# Mutating a nanobody against a sigma-70 region 2 domain

Our target is an RNA polymerase sigma-70 region 2 domain-containing protein from the FCB group.

Target sequence: MDTVSRGVLLNLELHDAQLVSAVLAGDRSAYDVLRRRYKNLVYGVALSLIEGFDDAESAAQESFVQAYLTLDRLENPDRFGAWVNGICCNISRM

Starting nanobody, numbered sequentially along the chain: QVKLEESGGGLVQAGRSLRLSCAASEHFDSFNLIGWFRQAPGKERESVAVIRIRGDSTSYADSVKGRFTISRDNAKKTLYLQMNSLKPEDTAVYYCAAFSRSSRGEFSWGQGTQVTVSS

A model of the two together, with the target as the first chain:
């Protein structure tokens, strides 16, 4: 198993808090795991608030961008999912 | 747990119509959104039509606008999709799904119903 495949498999087994810590330490692949884990949930929030399926998908993507840029402000790393949903609600109301 | 059961799928000639139904185990006021999604072989699941329960607004995919109509009967807890002027490109498994923004934010999915449109 090559190094990239091994890293992805290990990250998939981690809890949100471990993934958040890894992202803050510079491991971008850990953020891909968080995005995949929560993509459908965040899309559901955007879709419930935004007309236009393309606009809802854009809001979901922007939510993950904002979550990444402000990740150090997350008080409870185990609650990443709830936190990014909150960001999505805020973006979708705009 | 919310249970969703689809019915009304089948094989139909292009240009004809089908009506899909989805029976929900809970009153629709417990959801933020309910709608129809579809997945064609080898493709990702896509949104077809949704109703936002608060505000009672609807959205449609561009590919189905003017042909498909989503509606609901609150008393019967049933969601409908009227599919007119069907095309072979509409061939897919159609899923009913409901979304709630409760503390976890989650979709509940039905098992799906096959719609096959032959030319």
């Amino acid at each position: 198993m090559d190094t990239v495949s091994r890293g992805v498999l290990l990250n998939l087994e981690l809890h949100d808090a471990q993934l958040v810590s890894a992202v803050l330490a510079g491991d971008r692949s850990a953020y891909d795991v968080l995005r995949r884990r929560y993509k459908n949930l965040v899309y559901g929030v955007a879709l419930s608030l935004i007309e236009g399926f393309d606009d809802a998908e854009s809001a979901a993507q922007e939510s993950f961008v904002q979550a990444y840029l402000t990740l150090d402000r997350l008080e409870n790393p185990d609650r990443f999912g709830a936190w990014v949903n909150g960001i999505c609600c805020n973006i979708s109301r705009m | 747990q919310v249970k969703l059961e689809e019915s009304g799928g089948g094989l139909v000639q292009a240009g004809r119509s089908l009506r899909l139904s989805c029976a929900a185990s809970e009153h629709f006021d417990s959801f933020n959104l309910i709608g129809w999604f579809r997945q064609a072989p080898g493709k990702e699941r896509e949104s077809v039509a949704v109703i936002r329960i608060r505000g009672d607004s609807t959205s449609y995919a561009d590919s189905v606008k003017g042909r498909f109509t989503i509606s609901r009967d609150n008393a019967k807890k049933t969601l409908y999709l009227q599919m007119n002027s069907l095309k072979p490109e509409d061939t897919a498994v159609y899923y009913c799904a409901a979304f709630s923004r409760s503390s976890r934010g989650e979709f509940s999915w039905g098992q799906g119903t096959q719609v096959t449109v032959s030319s």

Every structure and outcome here is a computer prediction, with no lab measurement behind it.

## S59T+F99Y

We begin with the starting design as our baseline. Its CDR2 residue S59 rests against target F53, and F99 in CDR3 lies over target G44 and V45. Introducing S59T+F99Y sharply decreases predicted affinity. No reliable pose emerges, so we cannot say which added group, the methyl or the hydroxyl, is responsible.

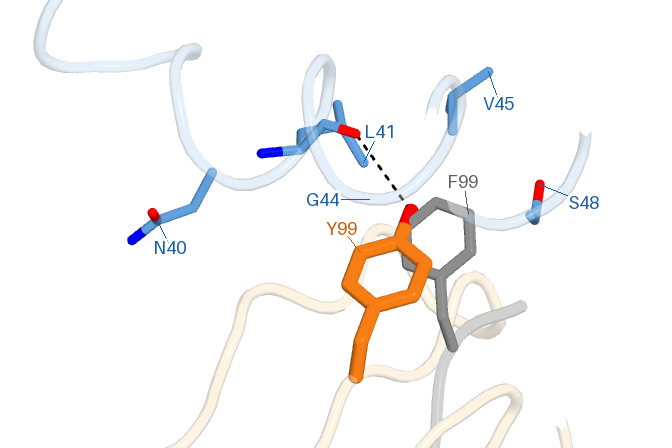
F99Y near target G44 and V45, with the old side chain gray, the new one orange and target residues blue. The close-ups each come from a single predicted structure, whose polar contacts are dashed; the discussion ignores those that don't recur across predictions.

## V50I+F107Y

In CDR2, binder V50 also touches target F53, while CDR3's F107 covers target G44. The V50I+F107Y variant looks like a much worse binder in the prediction. Its placement is uncertain. Both side chains grow, so crowding is possible at either site.

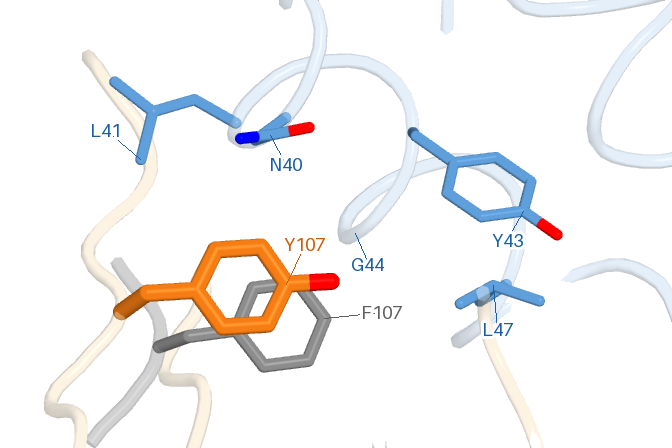
F107Y beside target N40, Y43 and G44.

## R101I

R101, in CDR3, leans on target V45. For R101I, predicted binding moves neither up nor down. Isoleucine only grazes V45, and binder L33 loses contact with target S48. Apparently the positive charge is dispensable here. We keep the baseline.

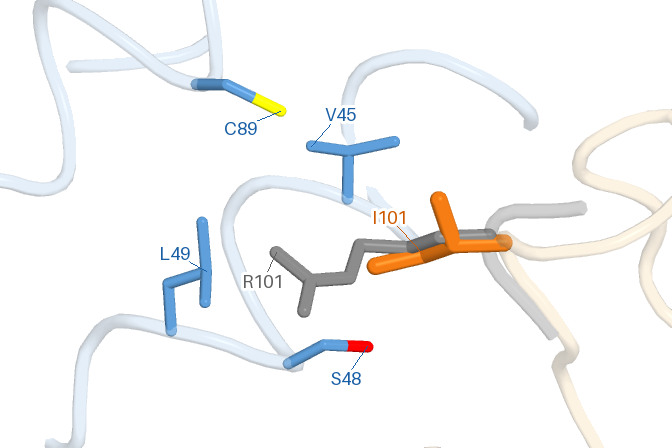
R101I near target V45, S48 and L49.

## L33R+F107L

L33, in CDR1, sits against target L47 and S48, and F107 covers target G44. Introducing L33R+F107L greatly lowers expected affinity. The model finds no convincing pose. A charge beside the target's leucine could be costly, as could losing the aromatic ring.

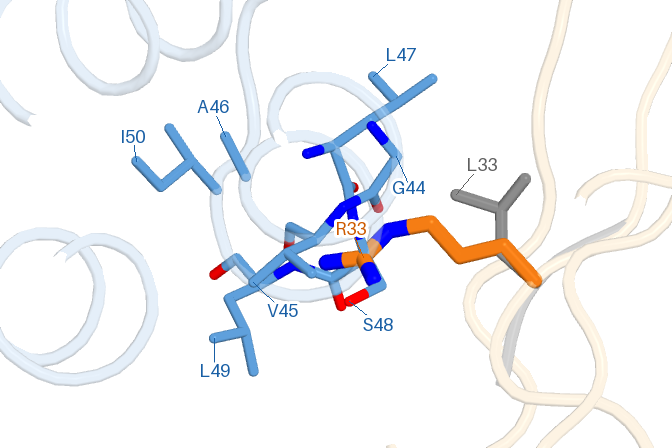
L33R near target L47 and S48, with the variant overlaid on the baseline's pose.

## V50I+F99M

We return to binder V50, on target F53, and F99, on target G44 and V45. The V50I+F99M variant is predicted to bind about as well as the baseline, which stays.

The isoleucine reaches both target L47 and F53, while methionine holds only G44. Binder E44 gains a salt bridge to target K39, but binder R52 and R101 lose their contacts with target S48 and V45, respectively. Gains and losses may cancel. Since V50I is tolerated here, suspicion for the earlier pair shifts toward F107Y.

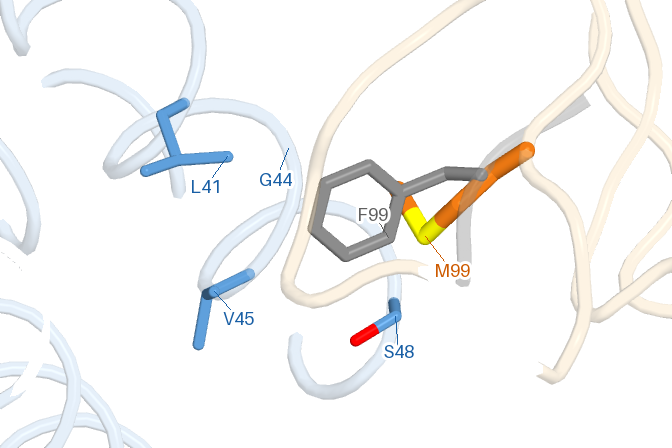
F99M beside target G44 and V45.

## G55I+G105R

Binder G55, in CDR2, has no lasting target contact, and G105, in CDR3, just brushes target L41 and N85. With G55I+G105R, predicted binding goes down. Neither new side chain settles on the target. Binder S57 gains a hydrogen bond to target E51, while R101 leaves target V45. Perhaps the loops give up glycine's flexibility for little return.

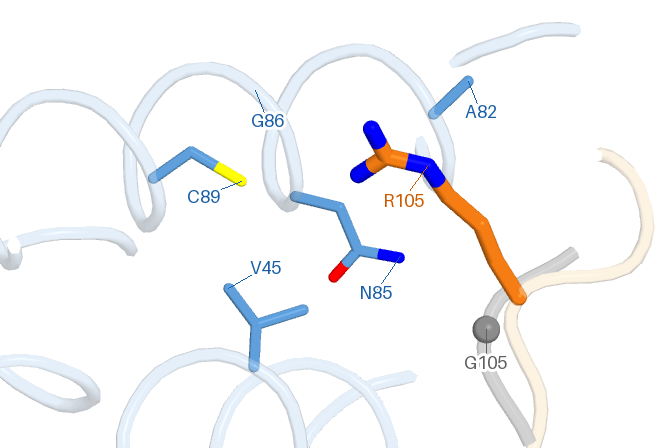
G105R near target V45, N85 and C89.

## S59K+F99V

Again we take S59, against target F53, and F99, over target G44 and V45. Introducing S59K+F99V cuts predicted affinity steeply, leaving no dependable pose. Valine may be too short to cover the helix, though the lysine could also contribute.

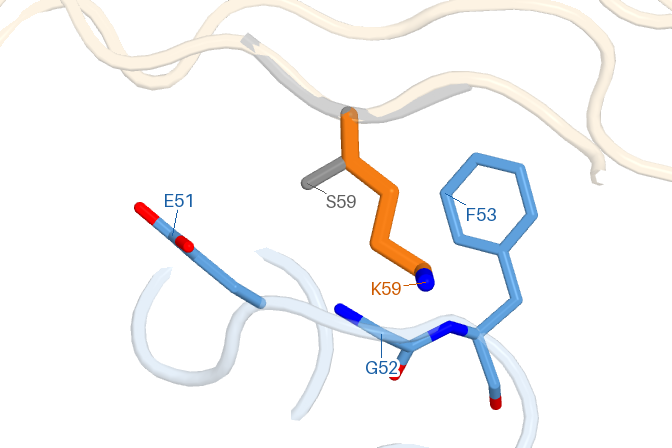
S59K near target E51, G52 and F53, overlaid on the baseline's pose.

## N32G+F99L

N32, in CDR1, barely reaches target S48, and F99 lies on target G44 and V45. The N32G+F99L variant is modelled as a far worse binder. Its pose is unresolved. Leucine may fit the helix less well than a flat ring, or glycine may loosen CDR1.

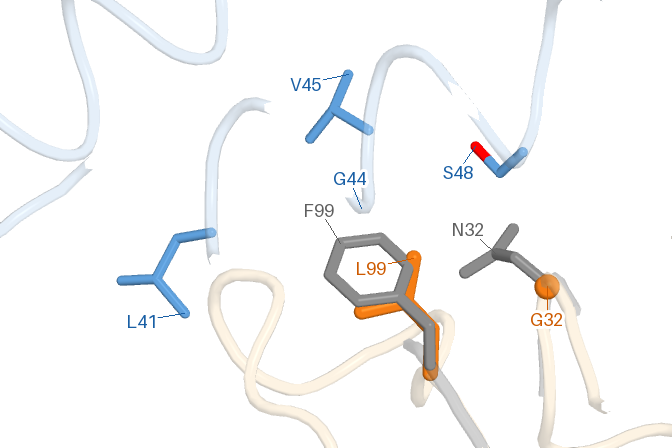
F99L and N32G near target G44, V45 and S48, overlaid on the baseline's pose.

## S59P+F107V

S59 contacts target F53, and F107 contacts target G44. For S59P+F107V, predicted binding falls a long way, and the model cannot place the nanobody with confidence. Proline could distort the backbone, and valine could leave G44 uncovered, but we cannot separate the two.

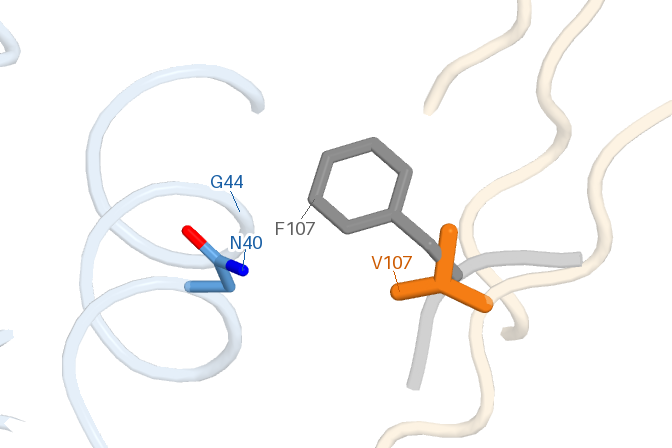
F107V near target N40 and G44, overlaid on the baseline's pose.

## G105T

Now we change G105 alone, where it skims target L41 and N85. Introducing G105T increases predicted affinity. Threonine packs against L41, turning a marginal touch into a real contact. A compact side chain probably fills a little space here and may also steady the loop. We carry G105T forward as our new baseline.

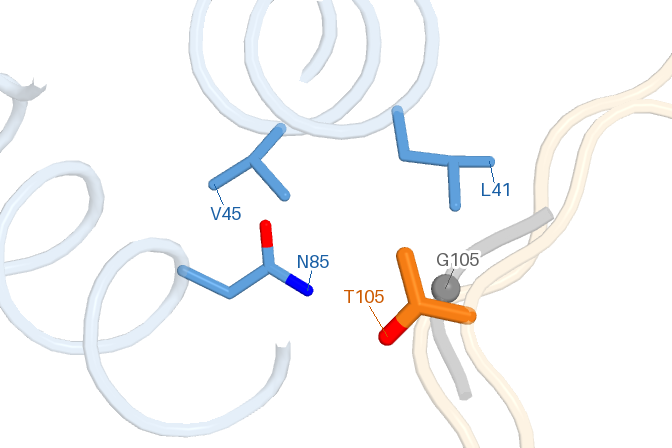
G105T beside target L41, V45 and N85.

## R52L

Binder R52, in CDR2, hydrogen-bonds to the backbone of target L47 and I50, and lies against target S48 and E51. The R52L variant looks like a far weaker binder in the model. No trustworthy pose remains. Arginine probably anchors the binder on the carbonyls exposed where the target helix ends, and leucine's side chain has no donors to offer them.

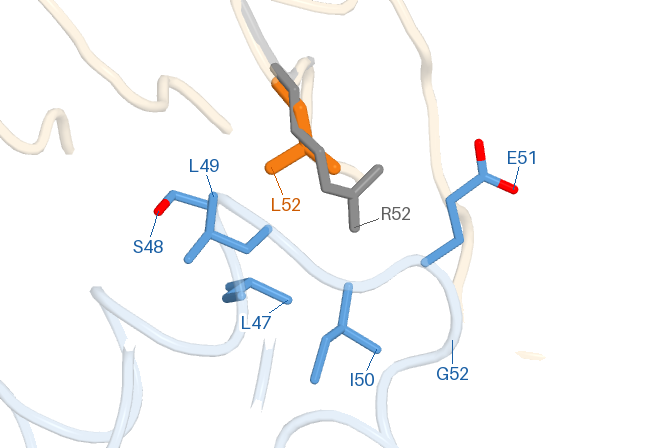
R52L near target L47, I50 and E51, overlaid on the baseline's pose.

## S57Y

S57, also in CDR2, only lightly touches target E51. With S57Y, expected binding heads downward. Yet tyrosine both hydrogen-bonds to E51 and packs against it. Notice that binder R52 loses its own packing on E51, so the ring may be displacing a more useful contact.

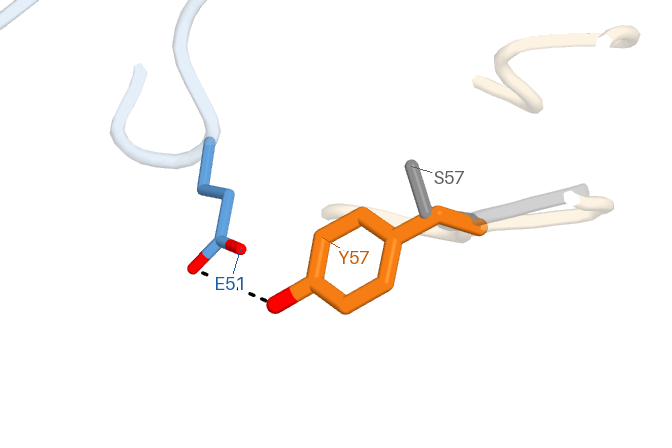
S57Y beside target E51.

## L33F+S59D

Binder L33 meets target L47 and S48, and S59 meets target F53. Introducing L33F+S59D raises predicted affinity.

Phenylalanine keeps both contacts and extends to target G44. Aspartate stays on F53 and adds a hydrogen bond to the backbone of target G52. Elsewhere, binder F37 loses target L47, and binder R52 loses target S48. Broader helix coverage and the new loop bond could each help, and neither mutation is tested alone. Both join G105T in the baseline.

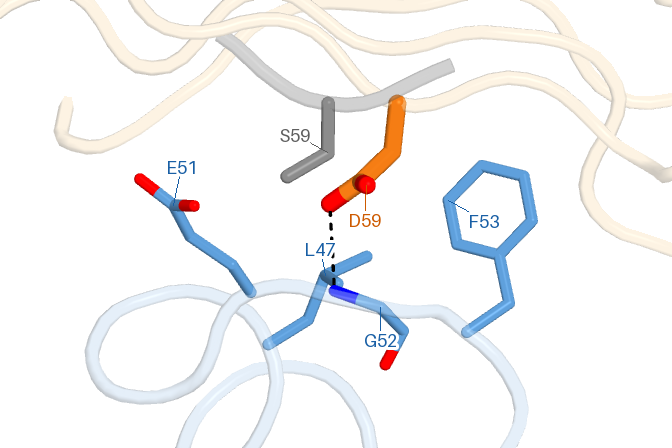
S59D beside target G52 and F53.

## R52F+S57A

In this baseline, binder R52 still bonds to the backbone of target L47 and I50 and rests on E51, while binder S57 hydrogen-bonds to E51. The R52F+S57A variant is predicted to bind much more weakly. We get no credible pose. Both side chains lose their hydrogen-bonding groups, and given R52L, removing the arginine may be explanation enough.

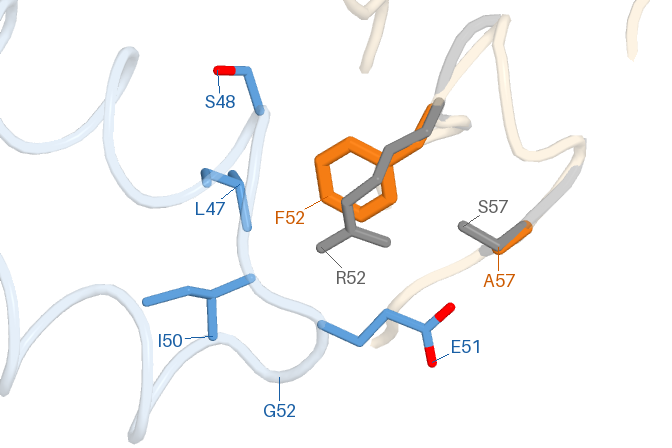
R52F and S57A near target L47, I50 and E51, overlaid on the baseline's pose.

## F99N

F99 still covers target G44 and V45. For F99N, computed binding drops steeply, with no settled pose. Glycine leaves a shallow, open patch on the target helix, and a small polar amide is probably a poor cover for it and the neighboring valine.

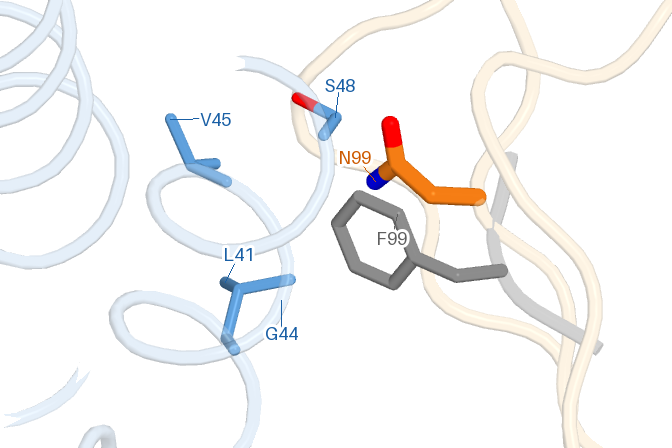
F99N near target G44 and V45.

## F99Y

We stay with F99, over target G44 and V45. Introducing F99Y by itself decreases predicted affinity. Tyrosine keeps both contacts, adds target S48, and hydrogen-bonds to the backbone of target L41 and V45. So the contacts do not explain the loss. One possibility is that burying a hydroxyl against an already hydrogen-bonded helix costs more than it returns.

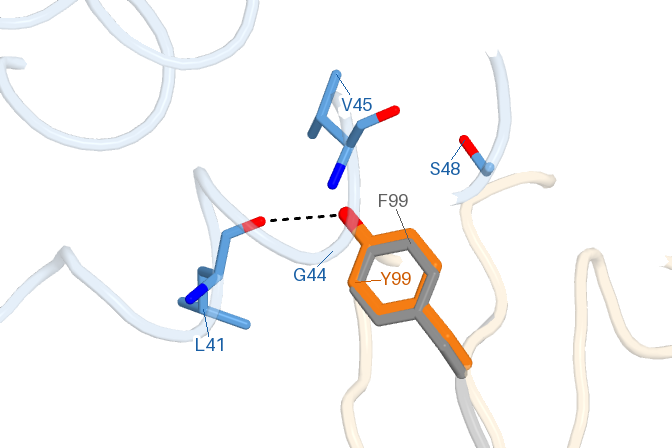
F99Y beside target L41, G44, V45 and S48.

## D59R+F107L

Binder D59 bonds to the backbone of target G52 and touches F53, while F107 now lies on target N40 and G44. The D59R+F107L variant comes out as a much worse binder in the prediction.

Arginine trades the G52 bond for backbone bonds to target L47, I50 and E51, and packs on E51 and F53. Leucine leaves G44 for target Y43, keeping N40 and adding a backbone-to-backbone bond there. Binder R52 swaps packing on E51 for a salt bridge, and binder F37 regains target L47. However, binder V50 and R101 lose target L47 and V45, respectively, and binder E44 approaches the like-charged target E57. The new polar bonds apparently do not make up for the disturbed packing.

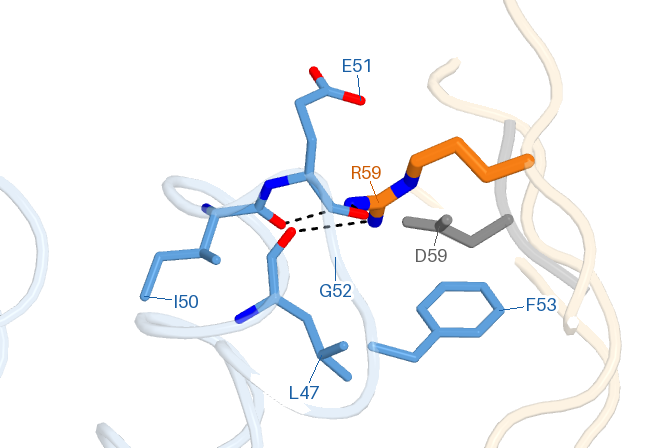
D59R beside target L47, I50, E51 and F53.

## T105F

In the current baseline, T105 sits only loosely against target L41, V45 and N85. With T105F, predicted binding declines. The ring packs on V45, binder R101 loses that contact, and binder N32 gains a hydrogen bond to target S48. R101 also lost V45 in the variant carrying G105R, which suggests that bulk here disturbs CDR3.

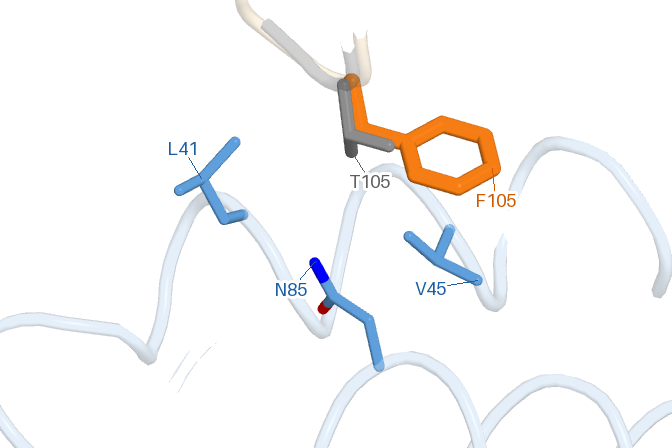
T105F beside target L41, V45 and N85.

## The design with L33F+S59D+G105T

Our best design carries L33F+S59D+G105T. It is predicted to bind far better than the start, with a confidently modelled interface.

Final sequence: QVKLEESGGGLVQAGRSLRLSCAASEHFDSFNFIGWFRQAPGKERESVAVIRIRGDSTDYADSVKGRFTISRDNAKKTLYLQMNSLKPEDTAVYYCAAFSRSSRTEFSWGQGTQVTVSS

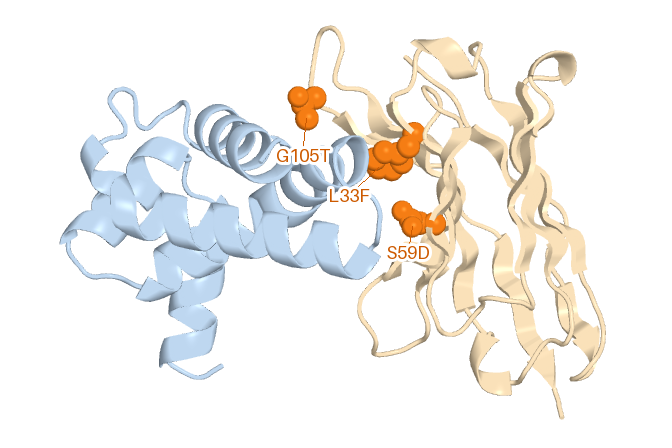
The final complex, with the target pale blue, the binder pale orange and the side chains that differ from the start as orange spheres.

So what does this target want? The predictions favor nonpolar cover for its helix around G44, V45 and L47, supplied by phenylalanines at binder positions 33, 99 and 107. At 99, tyrosine and asparagine each do worse, and methionine is tolerated alongside V50I. Every variant replacing F107 fares badly, though each has a second mutation.

Where that helix turns into a loop, the predictions favor hydrogen bonds to the target's backbone, from binder R52 to L47 and I50, and from binder D59 to G52. Binder S57 bonds to target E51, and binder S47, V50, D59 and A61 surround target F53. From the framework, binder S47 also bonds to target Y43, and binder E44 pairs with target K39.

At the edges, the predictions favor modest size, with threonine at binder 105 and serine at 57, while 101 accepts either arginine or isoleucine. They argue against nonpolar replacements for binder R52, polar groups at 99, and bulky side chains at 57 or 105, even when these make new contacts.